# Fitting a minibinder to an arginine-rich loop surface

How does a small helical protein grip a surface made mostly of loops, where positively charged arginines sit beside nonpolar side chains and exposed backbone? Charges and hydrogen-bonding groups give up water when buried, so they need well-placed partners. The target posing this problem is an OmpA-like domain-containing protein from a Deltaproteobacteria bacterium.

Target sequence: MRATVSIVTVLASLSMSACSMTTAILHEDSPVQVAAARPAGPEPEPPSRVTMEAERIRVDEKIHFETASADISSDSDSLLREIAQVMNDNAHVRKVRIEGHTDNQGAARYNLDLSRRRARAVVARLVENGVAAERLEAAGYGLRRPVETNDTDAGRAANRRVEFNITEQDEAAADEQTSGGAQ

Starting binder, 92 residues: SPEELAKKIVDVLFTGEFDEELAYRLLKEGLPLLDDEEDLRYMAKFLRGMSPEQRRKFFRDLLGGDDKDELKEDHPDFDEKIFDIIVEAAER

In silico complex, binder last:
């Protein structure tokens, strides 16, 4: 009796998780929750963290560096492999500039140098992951190109970033896709 | 003159009547450490969305803590007087 109660209690508490397996097991008398926990039809795909856009590669996750260093944290290895894969799946993108950016903490010249070194480290890792070196260039801008205020922790975190801007791409590949090849 | 150029820079940045194209041209002439034209265009555009006090803070951060002797060596056209006037105005 007590073991049965304990199992039910544990499973019931876990059913509160977003579409967890425990929700499906317990039948919590919530048809809406069961439907939400069972993707039987078309459900939105999990968002890709790397997306090719018209003028940039959008990366929804940070590239992590060791503190005050251009050494890329191993936590970012899979992200960098994914970025490399997206570039290799999109051969019409001829050149991408890897841009390092900082917040406003520390000396501006130190941050400029650090951001340049970080961009070069990302380029080197992408080359190791199979991106042709001629498709990549590195730039660092330090604190000079903020995207948010440096007055808040959230704004400073947004400014501490690496961008992937397309600087050269083929128009012929885009035209070929739109024409459909009927000719 | 350096003093006249510096005053024009202070006026465009901190008076609250910001002119993006004028700011670009004046910063290009007066702060040669900002030597990337694309970077300077971006900066001028970004500064347009700031209040005068936000611009003061931006320039305090950008120009603060730098070694002027190293700046002169790296940028032979660097003018210490222009630099000092802008930094002082930003610290107001």
């Amino acid at each position: 009796m007590r073991a049965t109660v304990s199992i039910v209690t544990v499973l019931a508490s876990l059913s509160m998780s977003a579409c967890s397996m425990t929700t499906a097991i317990l039948h919590e008398d919530s048809p809406v929750q069961v439907a939400a926990a069972r993707p039987a039809g078309p459900e939105p795909e999990p968002p890709s963290r790397v997306t090719m856009e018209a003028e940039r590669i959008r990366v929804d996750e940070k590239i992590h560096f060791e503190t005050a260093s251009a050494d890329i944290s191993s936590d970012s290895d899979s992200l960098l492999r994914e970025i490399a894969q997206v570039m290799n799946d999109n051969a019409h993108v001829r050149k991408v500039r890897i841009e390092g950016h900082t917040d406003n903490q520390g000396a501006a010249r130190y941050n400029l140098d650090l951001s340049r070194r970080r961009a070069r480290a990302v380029v080197a890792r992408l080359v190791e992951n199979g991106v042709a070196a001629e498709r990549l260039e590195a730039a660092g801008y330090g604190l000079r190109r903020p995207v948010e205020t440096n007055d808040t922790d959230a704004g400073r975190a947004a400014n501490r970033r690496v961008e992937f801007n397309i600087t050269e791409q083929d128009e012929a590949a885009a035209d070929e896709q739109t024409s459909g090849g009927a000719q | 003159s350096p003093e006249e150029l510096a005053k024009k820079i202070v006026d465009v940045l901190f008076t609250g009547e910001f002119d993006e194209e004028l700011a670009y041209r004046l910063l290009k002439e007066g702060l040669p450490l900002l030597d990337d034209e694309e970077d300077l265009r971006y900066m001028a555009k970004f500064l347009r969305g700031m209040s005068p006090e936000q611009r003061r803070k931006f320039f305090r951060d950008l120009l603060g803590g730098d070694d002027k002797d190293e700046l002169k060596e790296d940028h032979p056209d660097f003018d210490e007087k222009i630099f000092d006037i802008i930094v002082e105005a930003a610290e107001r």

All structures here are predicted, and each outcome reflects a computed rating of the interface rather than a measurement. Each candidate is built from, and compared with, the best design so far, called the working design. Mutations are always in the binder.

## The surface around target R109

What does L47A+G64V+D66E do? It scores far above the starting binder and becomes the working design. In a binder loop, D66 only packed against target R109, whereas E66 also hydrogen-bonds to that residue's backbone. Binder L62 gains contact with target R144 as well. Positions 47, in helix 3, and 64, in the loop, make no lasting target contact before or after. Glutamate's extra reach is a plausible explanation, but the three mutations share the credit.

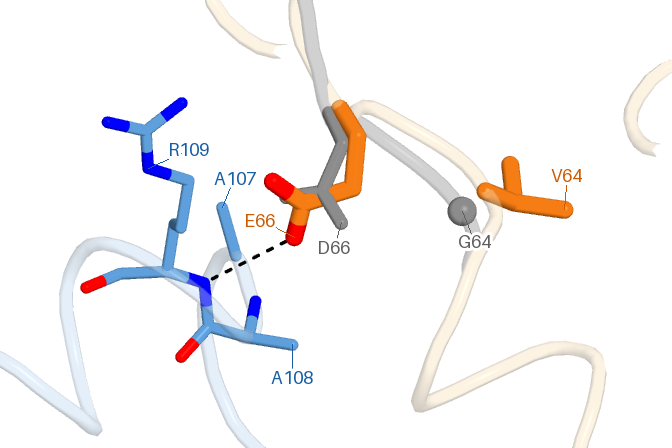
D66E and G64V near target A107, A108 and R109, with old side chains in gray, new ones in orange and target residues in blue. These views use one predicted model apiece and draw its polar contacts as dashes; only those that persist from model to model count as bonds in the text.

How does L34W+M43W+D74Y fare? It scores far below the working design, and no reliable complex is predicted. Before the change, loop residue L34 grazes target R144, M43 in helix 3 packs against it, and D74 in helix 5 forms a salt bridge with target R109. Two tryptophans may crowd R144, while tyrosine gives up the charge pairing; these effects cannot be separated.

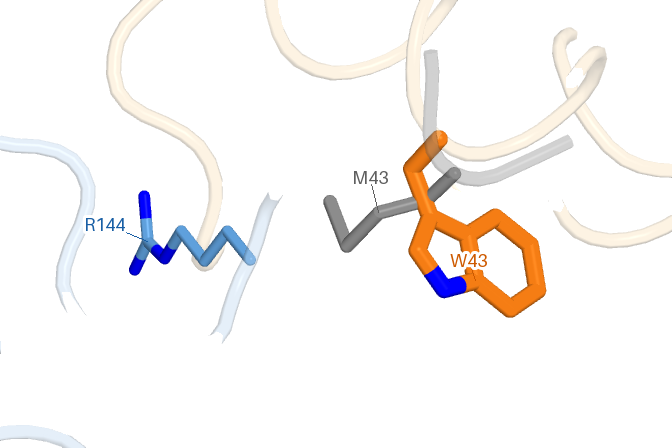
M43W beside target R144, with the variant overlaid on the earlier design's pose.

What happens with E70K, a charge reversal in helix 5? The candidate scores about level with the working design and is not kept. Binder E70 formed a salt bridge with target R109, which lysine only brushes. This bridge appears dispensable, perhaps because binder E66 and D74 also engage R109.

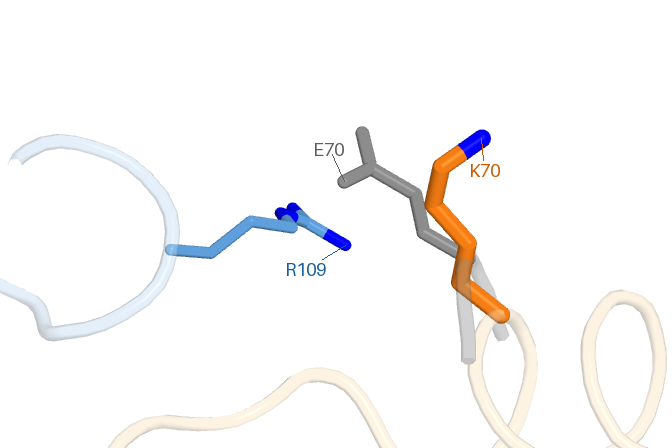
E70K next to target R109.

And H75Y, in the loop after helix 5? This one scores above the working design and is carried forward. Histidine had no persistent target contact, and tyrosine only skims target R109. Nearby, binder L71 now packs against R109, while the E70 salt bridge disappears. The benefit may be indirect, with the arginine's hydrocarbon stem settling against leucine.

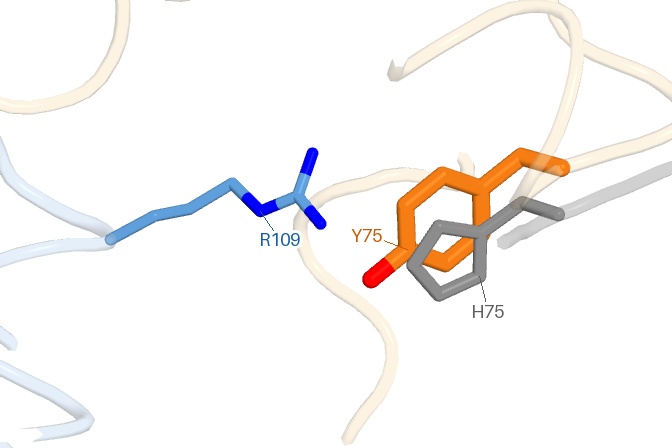
H75Y near target R109.

## The nonpolar patch around target P146

Where does L34G+Y42F+L62V land? Far below the working design, with no dependable binding pose. Binder Y42, in helix 3, packed against target R145 and P146 and hydrogen-bonded to the P146 backbone. Phenylalanine keeps the ring but lacks the hydroxyl for that bond. Valine also shortens helix 4's L62, which lay against target L143 and R144, and glycine removes L34's light touch on R144. Any of these losses could matter.

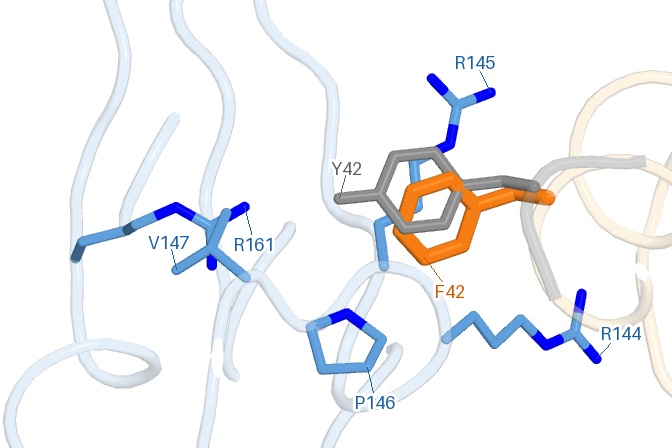
Y42F with target R144, R145, P146, V147 and R161, the variant superimposed on the earlier pose.

What comes of Y24F+A44L+K57G? The candidate scores above the working design and replaces it. Positions 24, in helix 2, and 44, in helix 3, have no sustained target contact in either form. K57 in helix 4 lightly touched target N104 and D151; glycine does not. Binder L62 also loses its contact with target R144. The contacts do not explain the gain, though altered packing within the binder is a possibility.

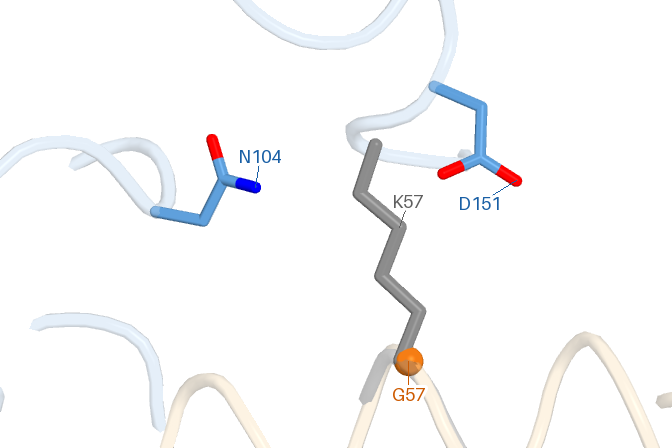
K57G near target N104 and D151.

How about M43Q+F46M+E66R? It scores far below the working design, and the prediction cannot place the binder with confidence. M43 rested on target R144, and F46, also in helix 3, covered target P146, V147 and E148. E66 by now hydrogen-bonds to the backbone of both target A108 and R109. The mutations make position 43 more polar, replace a flat ring with a flexible chain, and put positive charge beside R109. Each is a plausible cost, but none is isolated.

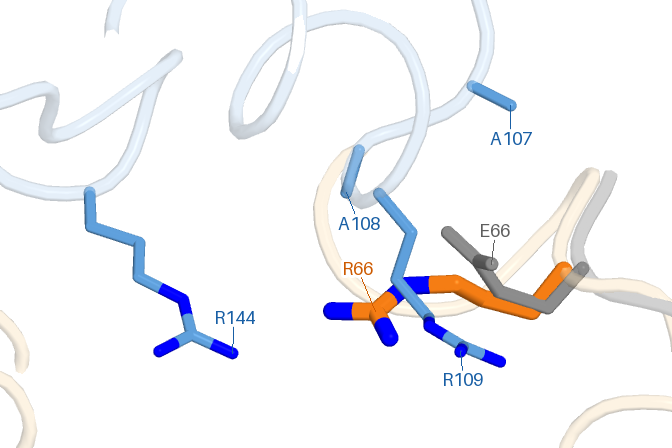
E66R with target A107, A108, R109 and R144, shown by laying the variant over the earlier pose.

## Polar partners for target R144, R145 and N104

What is the effect of D39E in helix 3? The candidate scores far below the working design. Binder D39 formed salt bridges with both target R144 and R145. Glutamate still packs against target Y141 and R144 but bridges only to R145. Other links go too: binder D35 to R144, binder E38 to R145, and binder Y42 to the target P146 backbone. The charge is unchanged, so the extra methylene probably upsets a closely spaced network.

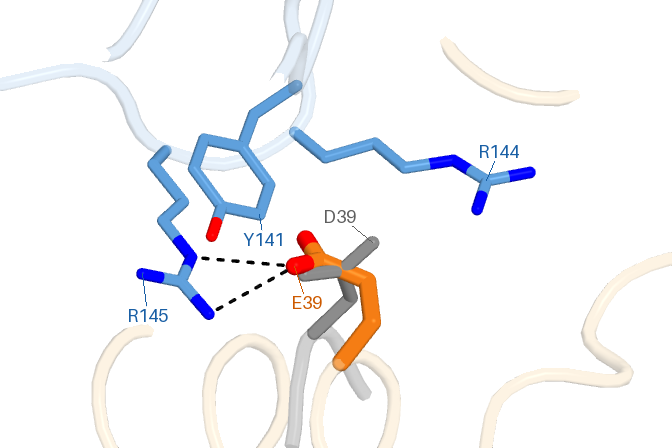
D39E among target Y141, R144 and R145.

What does M43L+L62F+E66K bring? It scores far below the working design and yields no trustworthy pose. M43 lay against target R144, L62 against target L143, and E66 bonded to the target backbone at A108 and R109. Leucine and phenylalanine remain nonpolar, but branching or added bulk may fit poorly. Lysine cannot accept hydrogen bonds through its charged side chain and may be repelled by R109. Which matters most is unresolved.

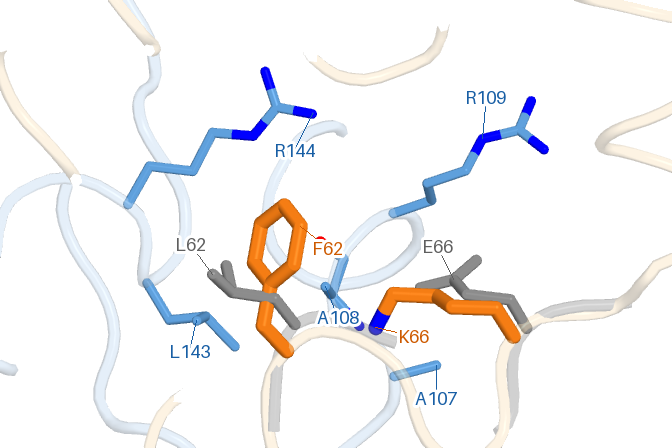
E66K and L62F with target A107, A108, R109, L143 and R144, the variant overlaid on the earlier pose.

How does D35E+D39Q+L62A compare? Its score falls far below the working design's, and the binding pose is uncertain. Binder D35, in the loop before helix 3, paired with target R144, while D39 paired with both R144 and R145. Both side chains are lengthened, and position 39 loses its charge. Alanine also removes most of the side chain that met target L143. Charge pairing and packing may therefore suffer together.

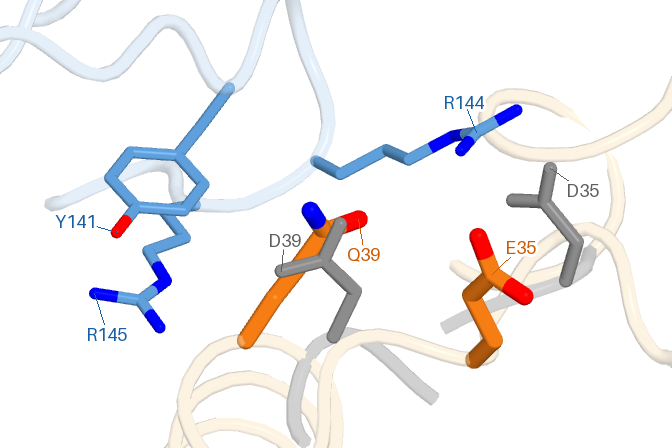
D39Q and D35E beside target Y141, R144 and R145.

What about D61N in helix 4? Here the candidate scores far below the working design. Binder D61 packed against target N104 and hydrogen-bonded to it; asparagine keeps the packing but loses the bond. The two side chains are nearly the same size, which suggests that the carboxylate itself matters, as a strong acceptor and perhaps as a negative charge near a positive surface.

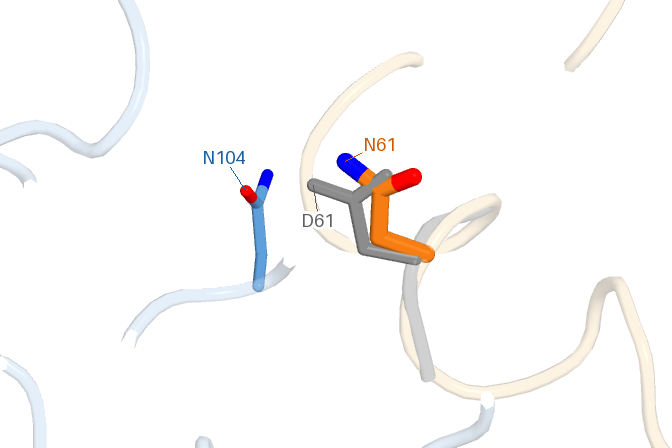
D61N facing target N104.

How does L34V+D39E+L71I turn out? It scores far below the working design. V34 packs more fully against target R144 than leucine did, binder F58 gains contact with R144, and binder E66 packs against target A108. However, I71 only grazes target R109, and E39 bridges to R144 but not R145. The D35 and E38 salt bridges and the Y42 hydrogen bond vanish, just as with D39E alone. That repetition points to position 39, and the added packing evidently does not compensate.

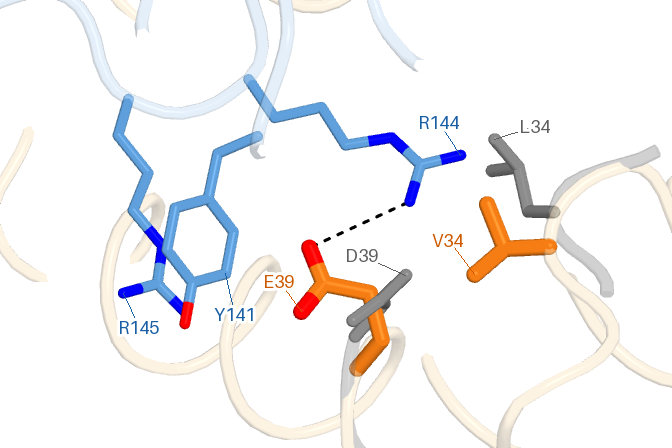
D39E and L34V with target Y141, R144 and R145, the old binder superimposed on the new pose.

## Side chains along target A107 to R109 and Y141 to E148

What follows from M43F+F46E+D79S? A score far below the working design, with no reliably modelled complex. A rigid ring replaces the methionine lying on target R144. Glutamate replaces the F46 ring over target P146, V147 and E148, putting an acid against nonpolar residues and near another acid, a likely mismatch. Binder loop residue D79 had no regular target contact. No single mutation can be assigned the drop.

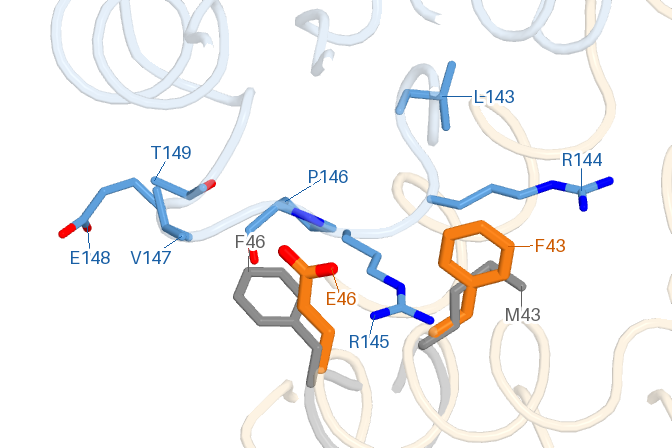
F46E and M43F along target L143 to T149, with the variant laid over the earlier pose.

What does E66F do on its own? This candidate scores far below the working design. Phenylalanine packs against target A108 and R109 but cannot make glutamate's hydrogen bonds to their backbone. Elsewhere, the D35 salt bridge and D39 packing on target R144 are lost, as is L71 packing on R109. The binder's E70 salt bridge and L62 contact with R144 return, and E38 packs against target R145. These gains do not seem to replace a polar anchor at position 66.

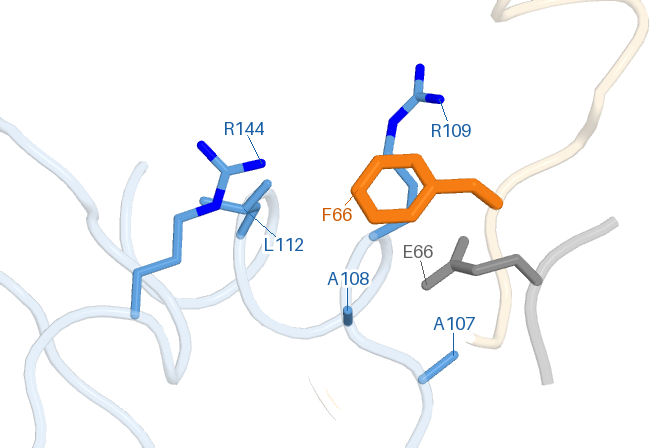
E66F with target A107, A108, R109, L112 and R144.

Where does D39L+F58L+G65S stand? It scores far below the working design, and no convincing pose emerges. Leucine cannot form D39's salt bridges with target R144 and R145. F58L shrinks the helix 4 side chain that covered target P146, and G65S stiffens a loop position that brushed target A107. The result fits the sensitivity of position 39, though the other mutations may contribute.

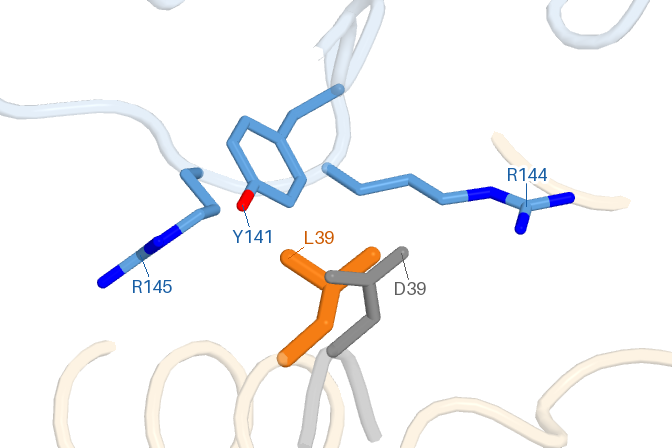
D39L among target Y141, R144 and R145.

## What this target asks of a binder

The best design carries Y24F+A44L+L47A+K57G+G64V+D66E+H75Y. It scores far above the starting binder, and its interface is predicted with confidence.

Final sequence: SPEELAKKIVDVLFTGEFDEELAFRLLKEGLPLLDDEEDLRYMLKFARGMSPEQRRGFFRDLLVGEDKDELKEDYPDFDEKIFDIIVEAAER

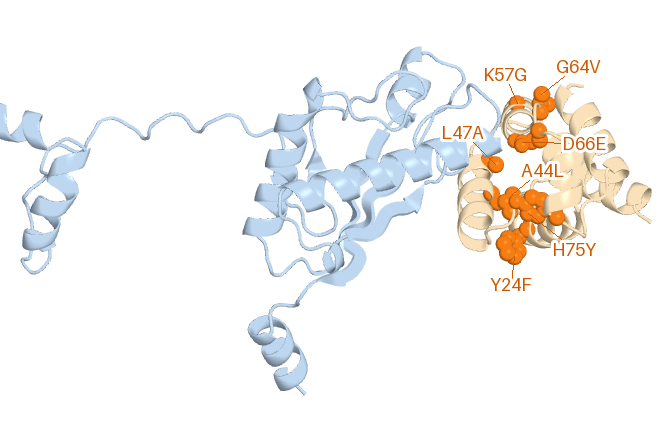
The whole final complex, with the target in pale blue, the binder in pale orange and side chains that differ from the start as orange spheres.

The predictions favor precisely placed acids, with single mutations giving the clearest evidence at three binder positions. They favor aspartate at 39 to span target R144 and R145, aspartate at 61 to hydrogen-bond with target N104, and glutamate at 66 to reach the target backbone at A108 and R109. Binder D35, E38 and D74 add salt bridges to R144, R145 and R109 respectively, whereas E70 appears optional.

Between these anchors, the modelled interface uses binder Y42, F46 and F58 as rings around target P146, with Y42 also bonding to its backbone. Binder M43 lies on target R144, L62 on L143 and L71 on R109, and the L33 backbone hydrogen-bonds to R144. Tyrosine is favored over histidine at binder position 75. Support for keeping the packing residues is less direct, since those that were changed were changed only in groups.

The predictions disfavor lengthening D39, neutralizing D61 and trading E66's hydrogen bonds for bulk. More tentatively, they argue against positive charge at 66, an acid at 46, and reshaping the side chains at 43 and 62.